Editing a nanobody against a Stachybotrys elegans Ecp2 domain protein

The nanobody covered a patch of strands and loops on its target, the Ecp2 effector protein domain-containing protein of Stachybotrys elegans, where aromatic and aliphatic side chains lay among polar and charged ones. Every structure here, and every rise, fall or lack of change in binding, was estimated by computation rather than measured.

Target sequence: MRSAVAIAVLAALVSAKVESPIEGYEVVEAGWKIEVEAGKPPVVLKGTVQEVLAQLEADYPETAAIAIDGIAAAASAEASAVPSESLDKRDYNLCRNFPVAMLRNVEEGVYYLRGVPGRPTLNGGRGVCARVSCSYNAAIWWCNDNPNRVELASFNDIANGAKVIADDCKQFYNSAGWMVSGQRFHDNNINVIVRENSC

Starting nanobody: QVQLAETGGGLVQPGGARTLSCAASESLDNLQFMGWYRQAPGKPRELVAEILFGVGEVYGDSLKGRFTISRDNAANTVNLQMNNLAPEDTALYYCNALRPNAGRGGLYWGQGTQVTVSS

The predicted pose of the binder on its target:
Amino acid sequence: MRSAVAIAVLAALVSAKVESPIEGYEVVEAGWKIEVEAGKPPVVLKGTVQEVLAQLEADYPETAAIAIDGIAAAASAEASAVPSESLDKRDYNLCRNFPVAMLRNVEEGVYYLRGVPGRPTLNGGRGVCARVSCSYNAAIWWCNDNPNRVELASFNDIANGAKVIADDCKQFYNSAGWMVSGQRFHDNNINVIVRENSC
Amino acid sequence: QVQLAETGGGLVQPGGARTLSCAASESLDNLQFMGWYRQAPGKPRELVAEILFGVGEVYGDSLKGRFTISRDNAANTVNLQMNNLAPEDTALYYCNALRPNAGRGGLYWGQGTQVTVSS
Repeated sequence: MRSAVAIAVLAALVSAKVESPIEGYEVVEAGWKIEVEAGKPPVVLKGTVQEVLAQLEADYPETAAIAIDGIAAAASAEASAVPSESLDKRDYNLCRNFPVAMLRNVEEGVYYLRGVPGRPTLNGGRGVCARVSCSYNAAIWWCNDNPNRVELASFNDIANGAKVIADDCKQFYNSAGWMVSGQRFHDNNINVIVRENSC
Repeated sequence: QVQLAETGGGLVQPGGARTLSCAASESLDNLQFMGWYRQAPGKPRELVAEILFGVGEVYGDSLKGRFTISRDNAANTVNLQMNNLAPEDTALYYCNALRPNAGRGGLYWGQGTQVTVSS
């Protein structure tokens, strides 16, 4: 009887691996190609933006300082209230199709994605997702519906998708404040997801 | 798939009251929220009310406290009490619900029930 309890505890530890936000999609760690020193090959770091920042703080402190300044700058820029005016794209949202997270925690993840340097990469196949941000039970994901690998110019492309979801899909609940979840589909066959997730 | 069935529509006199009900094909415990939207002819669909289970409610700005959303666990329904109805409340009323972790589309809609407030 005592071994059954130990098995349940081990199963809880295994559940620390992140469940896919889309049934049947493979989950991989997000890849970050980062130029940490001019004139040298970029390094590839893995994980959420928070995990990548911790790696930069440990191994590349000058790059980490730049990232921290970028996060603060992104937070200040959002205080200036920028309307969404993307009229020429075939992108669209589904709102509240995932568990909702607190808006302020989603926005913090957006600031991190804008501030930490690197180019996102994601394998192709029969659907692949990576979590790029998770803190305070608010997560940002991106998923690749292409058969081939995708590399984006910057994590700002993902942050922009998450920001549109945050702006367009938020709702105010009297006892909880602003809450949000959603999914934005882009015409390059990627999608961005904002949702509640255990971190 | 969650199936949603709206009932309680029909013809109502101005100043009257009506209760709409939305029955879900699964336990409400499997859903994160349920809500009501409405669409009058020639107008965009608008939020009437939503209940986020365990958290709270939100109401559309135009309703001025006349409508109340509630959960009925025994019936497995979410109900919309509408009071002091006016001709501008005439619309097709849709129920929706979120089933979390359903990937691309966890949001489900009913077929709608017509409410007509006769002048």

Numbering ran sequentially along each chain, not by an antibody scheme. Initially, the binder's CDR1 met target R96, P99 and V100, its CDR2 gathered around target Y173, and its CDR3 lay along target residues 96 to 99. Each step edited the parent sequence, meaning the best design so far.

1. The binder edits were V55->S, P100->Y and N101->I. V55 had rested on target Y173 and made a backbone hydrogen bond to S175, P100 had met target P99, and N101 had hydrogen-bonded to target R195. Note on this trio: predicted binding went down. No reliable pose emerged, leaving the cause open.

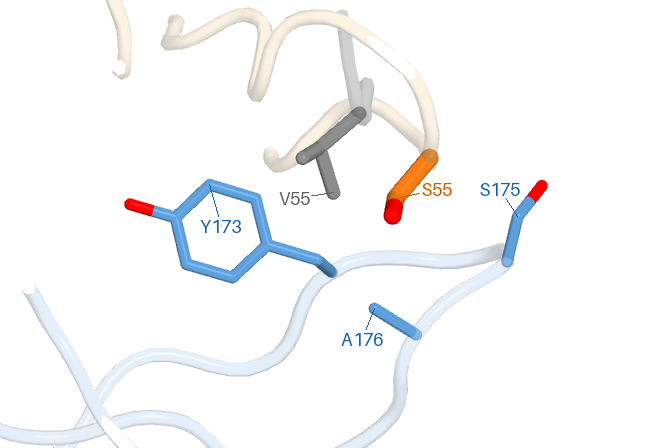
Binder edit V55->S beside target Y173, S175 and A176, with the old side chain gray, the new one orange and target residues blue. Each close-up shows one of several predicted models, with close polar atoms joined by dashes; the text follows the consensus of the predictions, so the two can differ.

2. Next came G56->H, E57->S and G106->S. Binder G56 had grazed target Y173 and S175, while the others had no lasting contact. As I read the prediction, this was a loss for binding. The binder could not be placed with confidence; replacing two glycines may have restricted its loops.

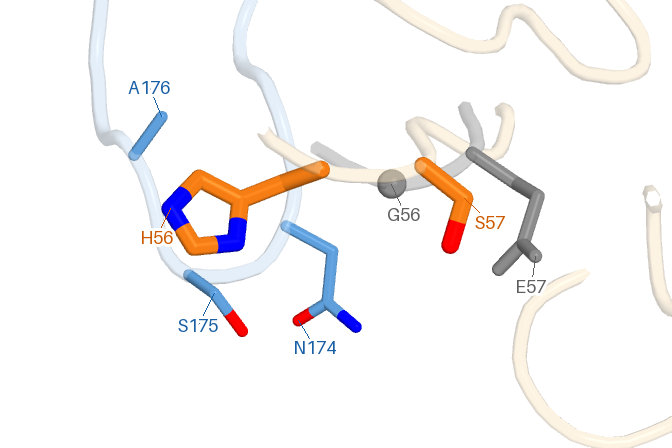
Binder edits G56->H and E57->S near target N174, S175 and A176.

3. In CDR3, L98->Y accompanied N101->G. The leucine had lain against target R96, N97 and F98, and the asparagine had bonded to target R195. With both applied, predicted binding was greatly reduced. The pose was uncertain, so crowding by the larger tyrosine was only a guess.

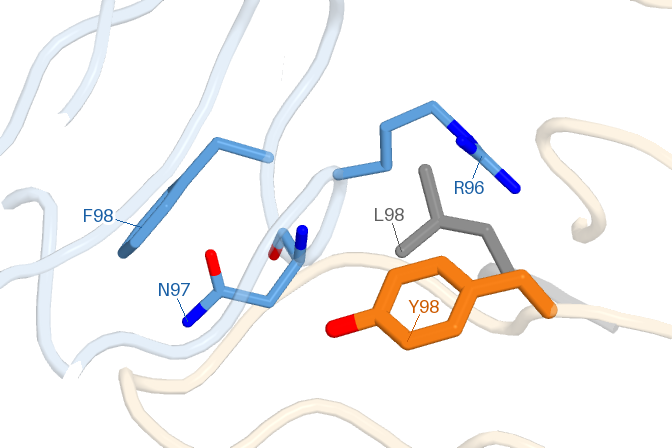
Binder edit L98->Y beside target R96, N97 and F98.

4. This step combined Q32->V, N101->W and R104->T. Binder Q32 had touched target P99 and hydrogen-bonded to the V100 backbone, while binder N101 and R104 had met target R195 and F185, respectively. For this binder, modelled association was strongly disfavored relative to the parent sequence. No dependable pose resulted, though valine could not have kept glutamine's side-chain hydrogen bond.

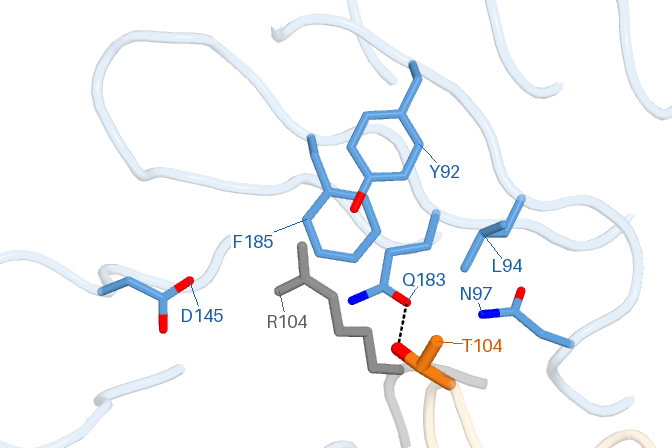
Binder edit R104->T with target L94, N97, D145, Q183 and F185.

5. E57->T and V58->A in CDR2 joined G103->R in CDR3. E57 had lacked a steady partner, V58 had brushed target residues 171 to 173, and G103 had skimmed target I22, F98 and their surroundings. Note on these edits: predicted binding went up sharply, and all three entered the parent sequence. T57 formed a backbone-to-backbone hydrogen bond with target N174, A58 settled against target Q171 and Y173, and R103 reached target E23. Smaller side chains perhaps let CDR2 approach the target strand, but no edit was tested alone.

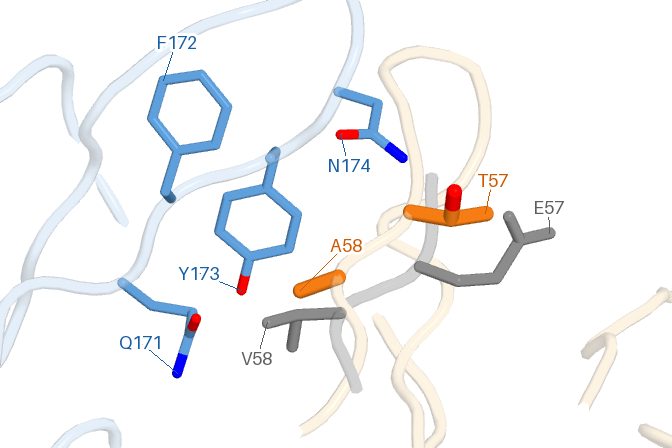
Binder edits V58->A and E57->T along target Q171, F172, Y173 and N174.

6. The edits were L52->I, G56->M and R104->I. L52 had contacted target V100, Y173 and M179; G56 had grazed target Y173 and N174; R104 had leaned on target I22 and hydrogen-bonded to Y25. To my eye, the prediction was a heavy loss for binding. M56 reached target A176, but I52 kept only Y173, I104 made only glancing contacts, and binder Q32 released target P99 and V100. These losses probably outweighed the additions.

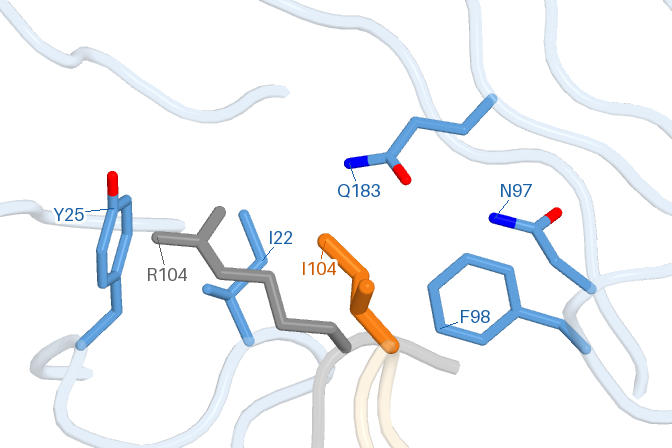
Binder edit R104->I near target I22, Y25, N97, F98 and Q183.

7. L107->M changed a CDR3 leucine that had rested on target N97. With it applied, computed binding was reduced. Methionine only brushed target R96 and N97, and binder L52 lost target M179, although binder Y37 gained a hydrogen bond to R96. These contacts did not clearly explain the decline.

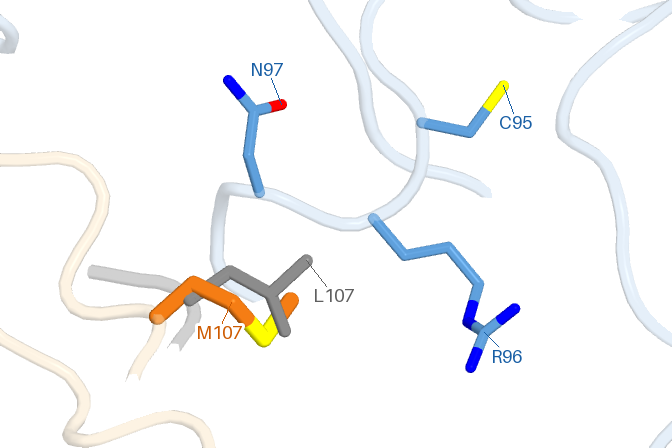
Binder edit L107->M beside target C95, R96 and N97.

8. L52->I was paired with L107->P. The first leucine had touched target V100, Y173 and M179, the second target N97. For the binder carrying both, predicted association fell far below that of the parent sequence. I52 retained V100 and Y173 but lost M179, and proline still met N97. Either isoleucine's branching near the backbone or proline's rigidity might have strained the fit.

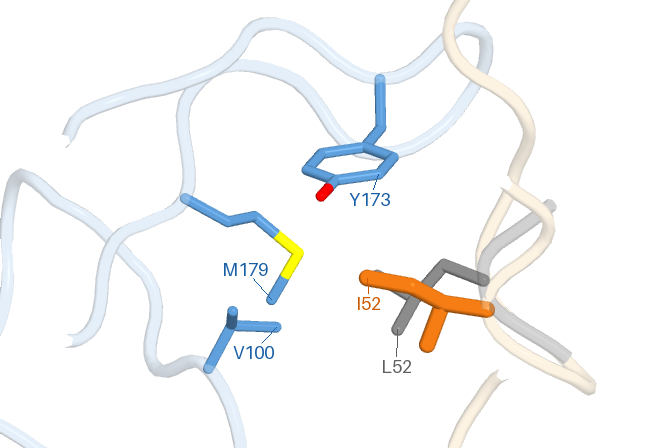
Binder edit L52->I with target V100, Y173 and M179.

9. L107->P was then tried alone, again replacing the leucine against target N97. Note on this edit: predicted binding stayed roughly put, and the parent sequence was retained. The pose shifted, leaving proline just within reach of target L94. The comparison implicated L52->I in step 8, probably through its shape, since the target M179 contact vanished here too without an overall penalty.

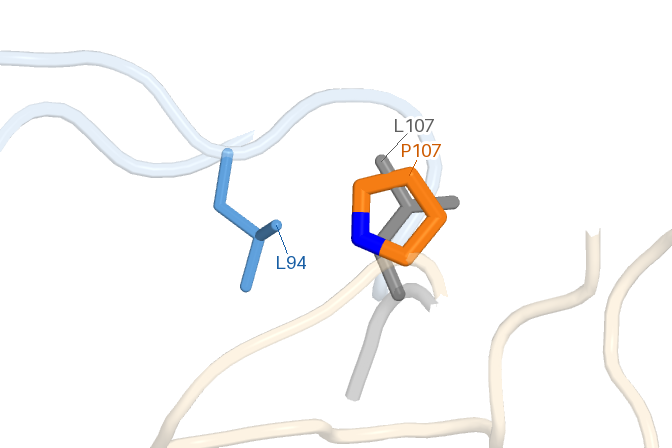
Binder edit L107->P near target L94, with the old binder laid onto the new pose.

10. E50->I replaced a CDR2 glutamate that had formed a salt bridge with target R96 and both touched and hydrogen-bonded to target Y173. As I saw it, this was a large predicted loss. No trustworthy pose remained. Isoleucine offered neither charge nor a side-chain hydrogen-bond acceptor, the likely reason.

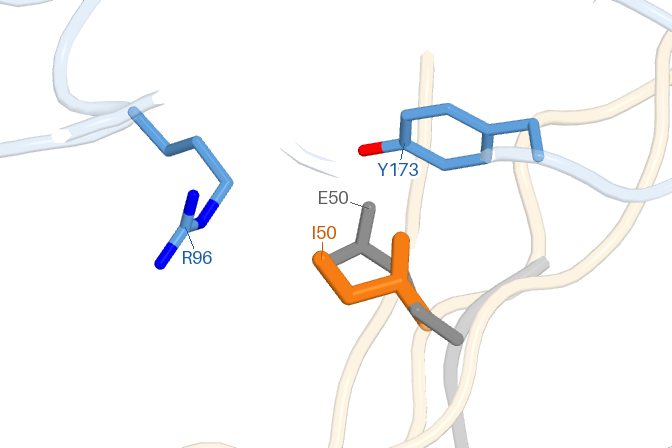
Binder edit E50->I beside target R96 and Y173.

11. E50->D came with A58->K and Y59->F. E50 had engaged target R96 and Y173, A58 had met target Q171 and Y173, and Y59 had grazed target N174. With these applied, expected binding was much reduced. Aspartate kept glutamate's contacts, lysine added target F172, and F59 still skimmed N174, while binder Q32 lost its bond to target V100. The contacts offered little explanation for so large a drop.

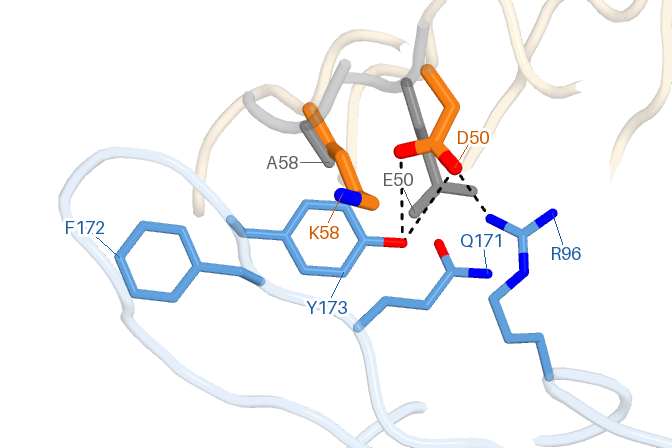
Binder edits A58->K and E50->D with target R96, Q171, F172 and Y173.

12. G105->R replaced a CDR3 glycine that had lightly touched target P21, N97 and F98. For this binder, modelled association was favored over the parent sequence, and the edit was kept. In a shifted pose, R105 lay against target L94, binder Q32 switched to the target R96 and F98 backbones, and binder N101 gained a backbone hydrogen bond to target N97. Packing by arginine's long side chain, or the repositioning itself, plausibly helped.

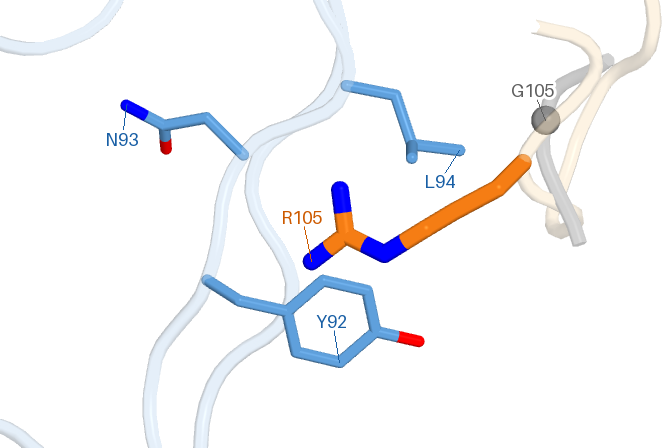
Binder edit G105->R near target Y92, N93 and L94, with the old binder laid onto the new pose.

13. G56->Y and P100->N altered residues that had scarcely met the target, G56 at target Y173 and N174, and P100 at target N97. Note on the pair: predicted binding went down. Y56 pressed on target S175 and A176, and N100 brushed target P99. The pose moved and the hydrogen bonds gained in step 12 disappeared, possibly accounting for the decline.

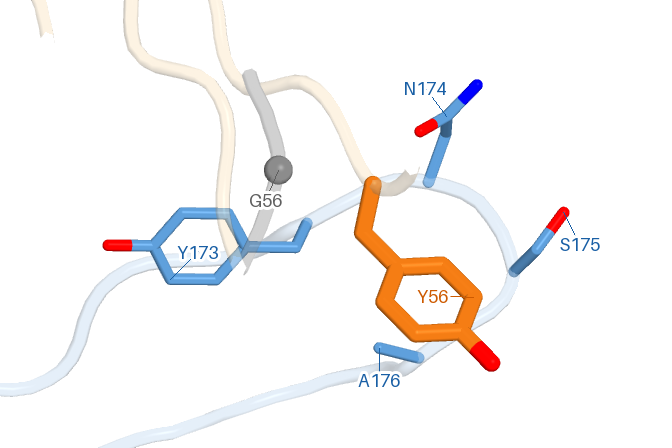
Binder edit G56->Y beside target Y173, N174, S175 and A176.

14. G56->I accompanied R104->F. The glycine had skimmed target Y173 and N174, and the arginine target L94. I read the computed result as a major loss for binding. I56 contacted target Y173 and A176, and F104 reached target E23, but the pose shifted and binder Q32 and F33 lost their hold on target R96. The hydrophobic additions may have displaced better interactions.

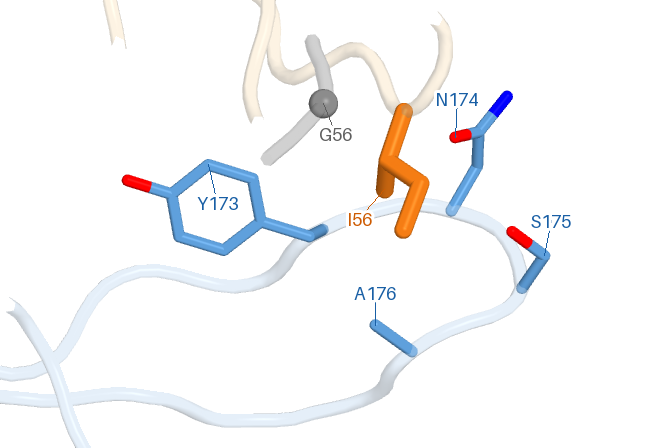
Binder edit G56->I beside target Y173, N174, S175 and A176.

15. Y59->N was combined with N101->L. The tyrosine had grazed target N174, and N101 had bonded through its backbone to target N97. With both applied, predicted binding was enhanced, and both were kept. N59 hydrogen-bonded to N174, as binder T57 now did more extensively; L101 preserved the backbone bond, and binder P100 settled on N97. A fuller polar network was a plausible reason, though neither edit was isolated.

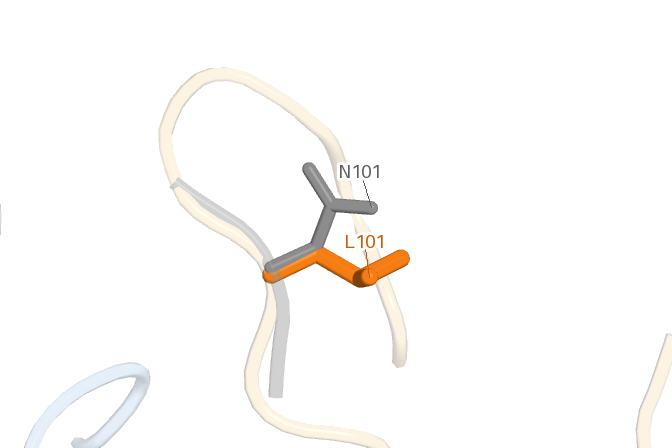
Close-up of binder edit N101->L.

The best design carried E57->T, V58->A, Y59->N, N101->L, G103->R and G105->R. It had a confidently modelled interface and was predicted to bind far better than the start.

Final nanobody: QVQLAETGGGLVQPGGARTLSCAASESLDNLQFMGWYRQAPGKPRELVAEILFGVGTANGDSLKGRFTISRDNAANTVNLQMNNLAPEDTALYYCNALRPLARRRGLYWGQGTQVTVSS

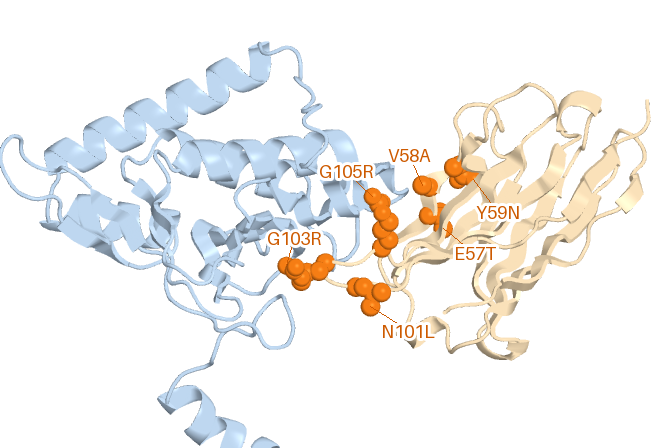
The final complex, with the target pale blue, the binder pale orange and side chains that differ from the start as orange spheres.

At the center, the predictions favored glutamate at binder position 50, facing target R96 and Y173, and leucine at 52, against target V100 and Y173. Binder F33 and L98 supplied nonpolar packing on R96, while Q32 hydrogen-bonded to the target backbone. Along target residues 171 to 174, they favored small or polar binder residues: T57, A58 and N59. In CDR3, they favored long, charged arginines, with R105 on target L94 and R103 finally lying against target I22, Y25 and F185 and forming a salt bridge with D145.

The predictions disfavored isoleucine at binder positions 50 and 52, and methionine at 107. Every variant replacing binder G56 or R104 also fared worse, although always alongside other edits, so keeping those two was the more tentative lesson.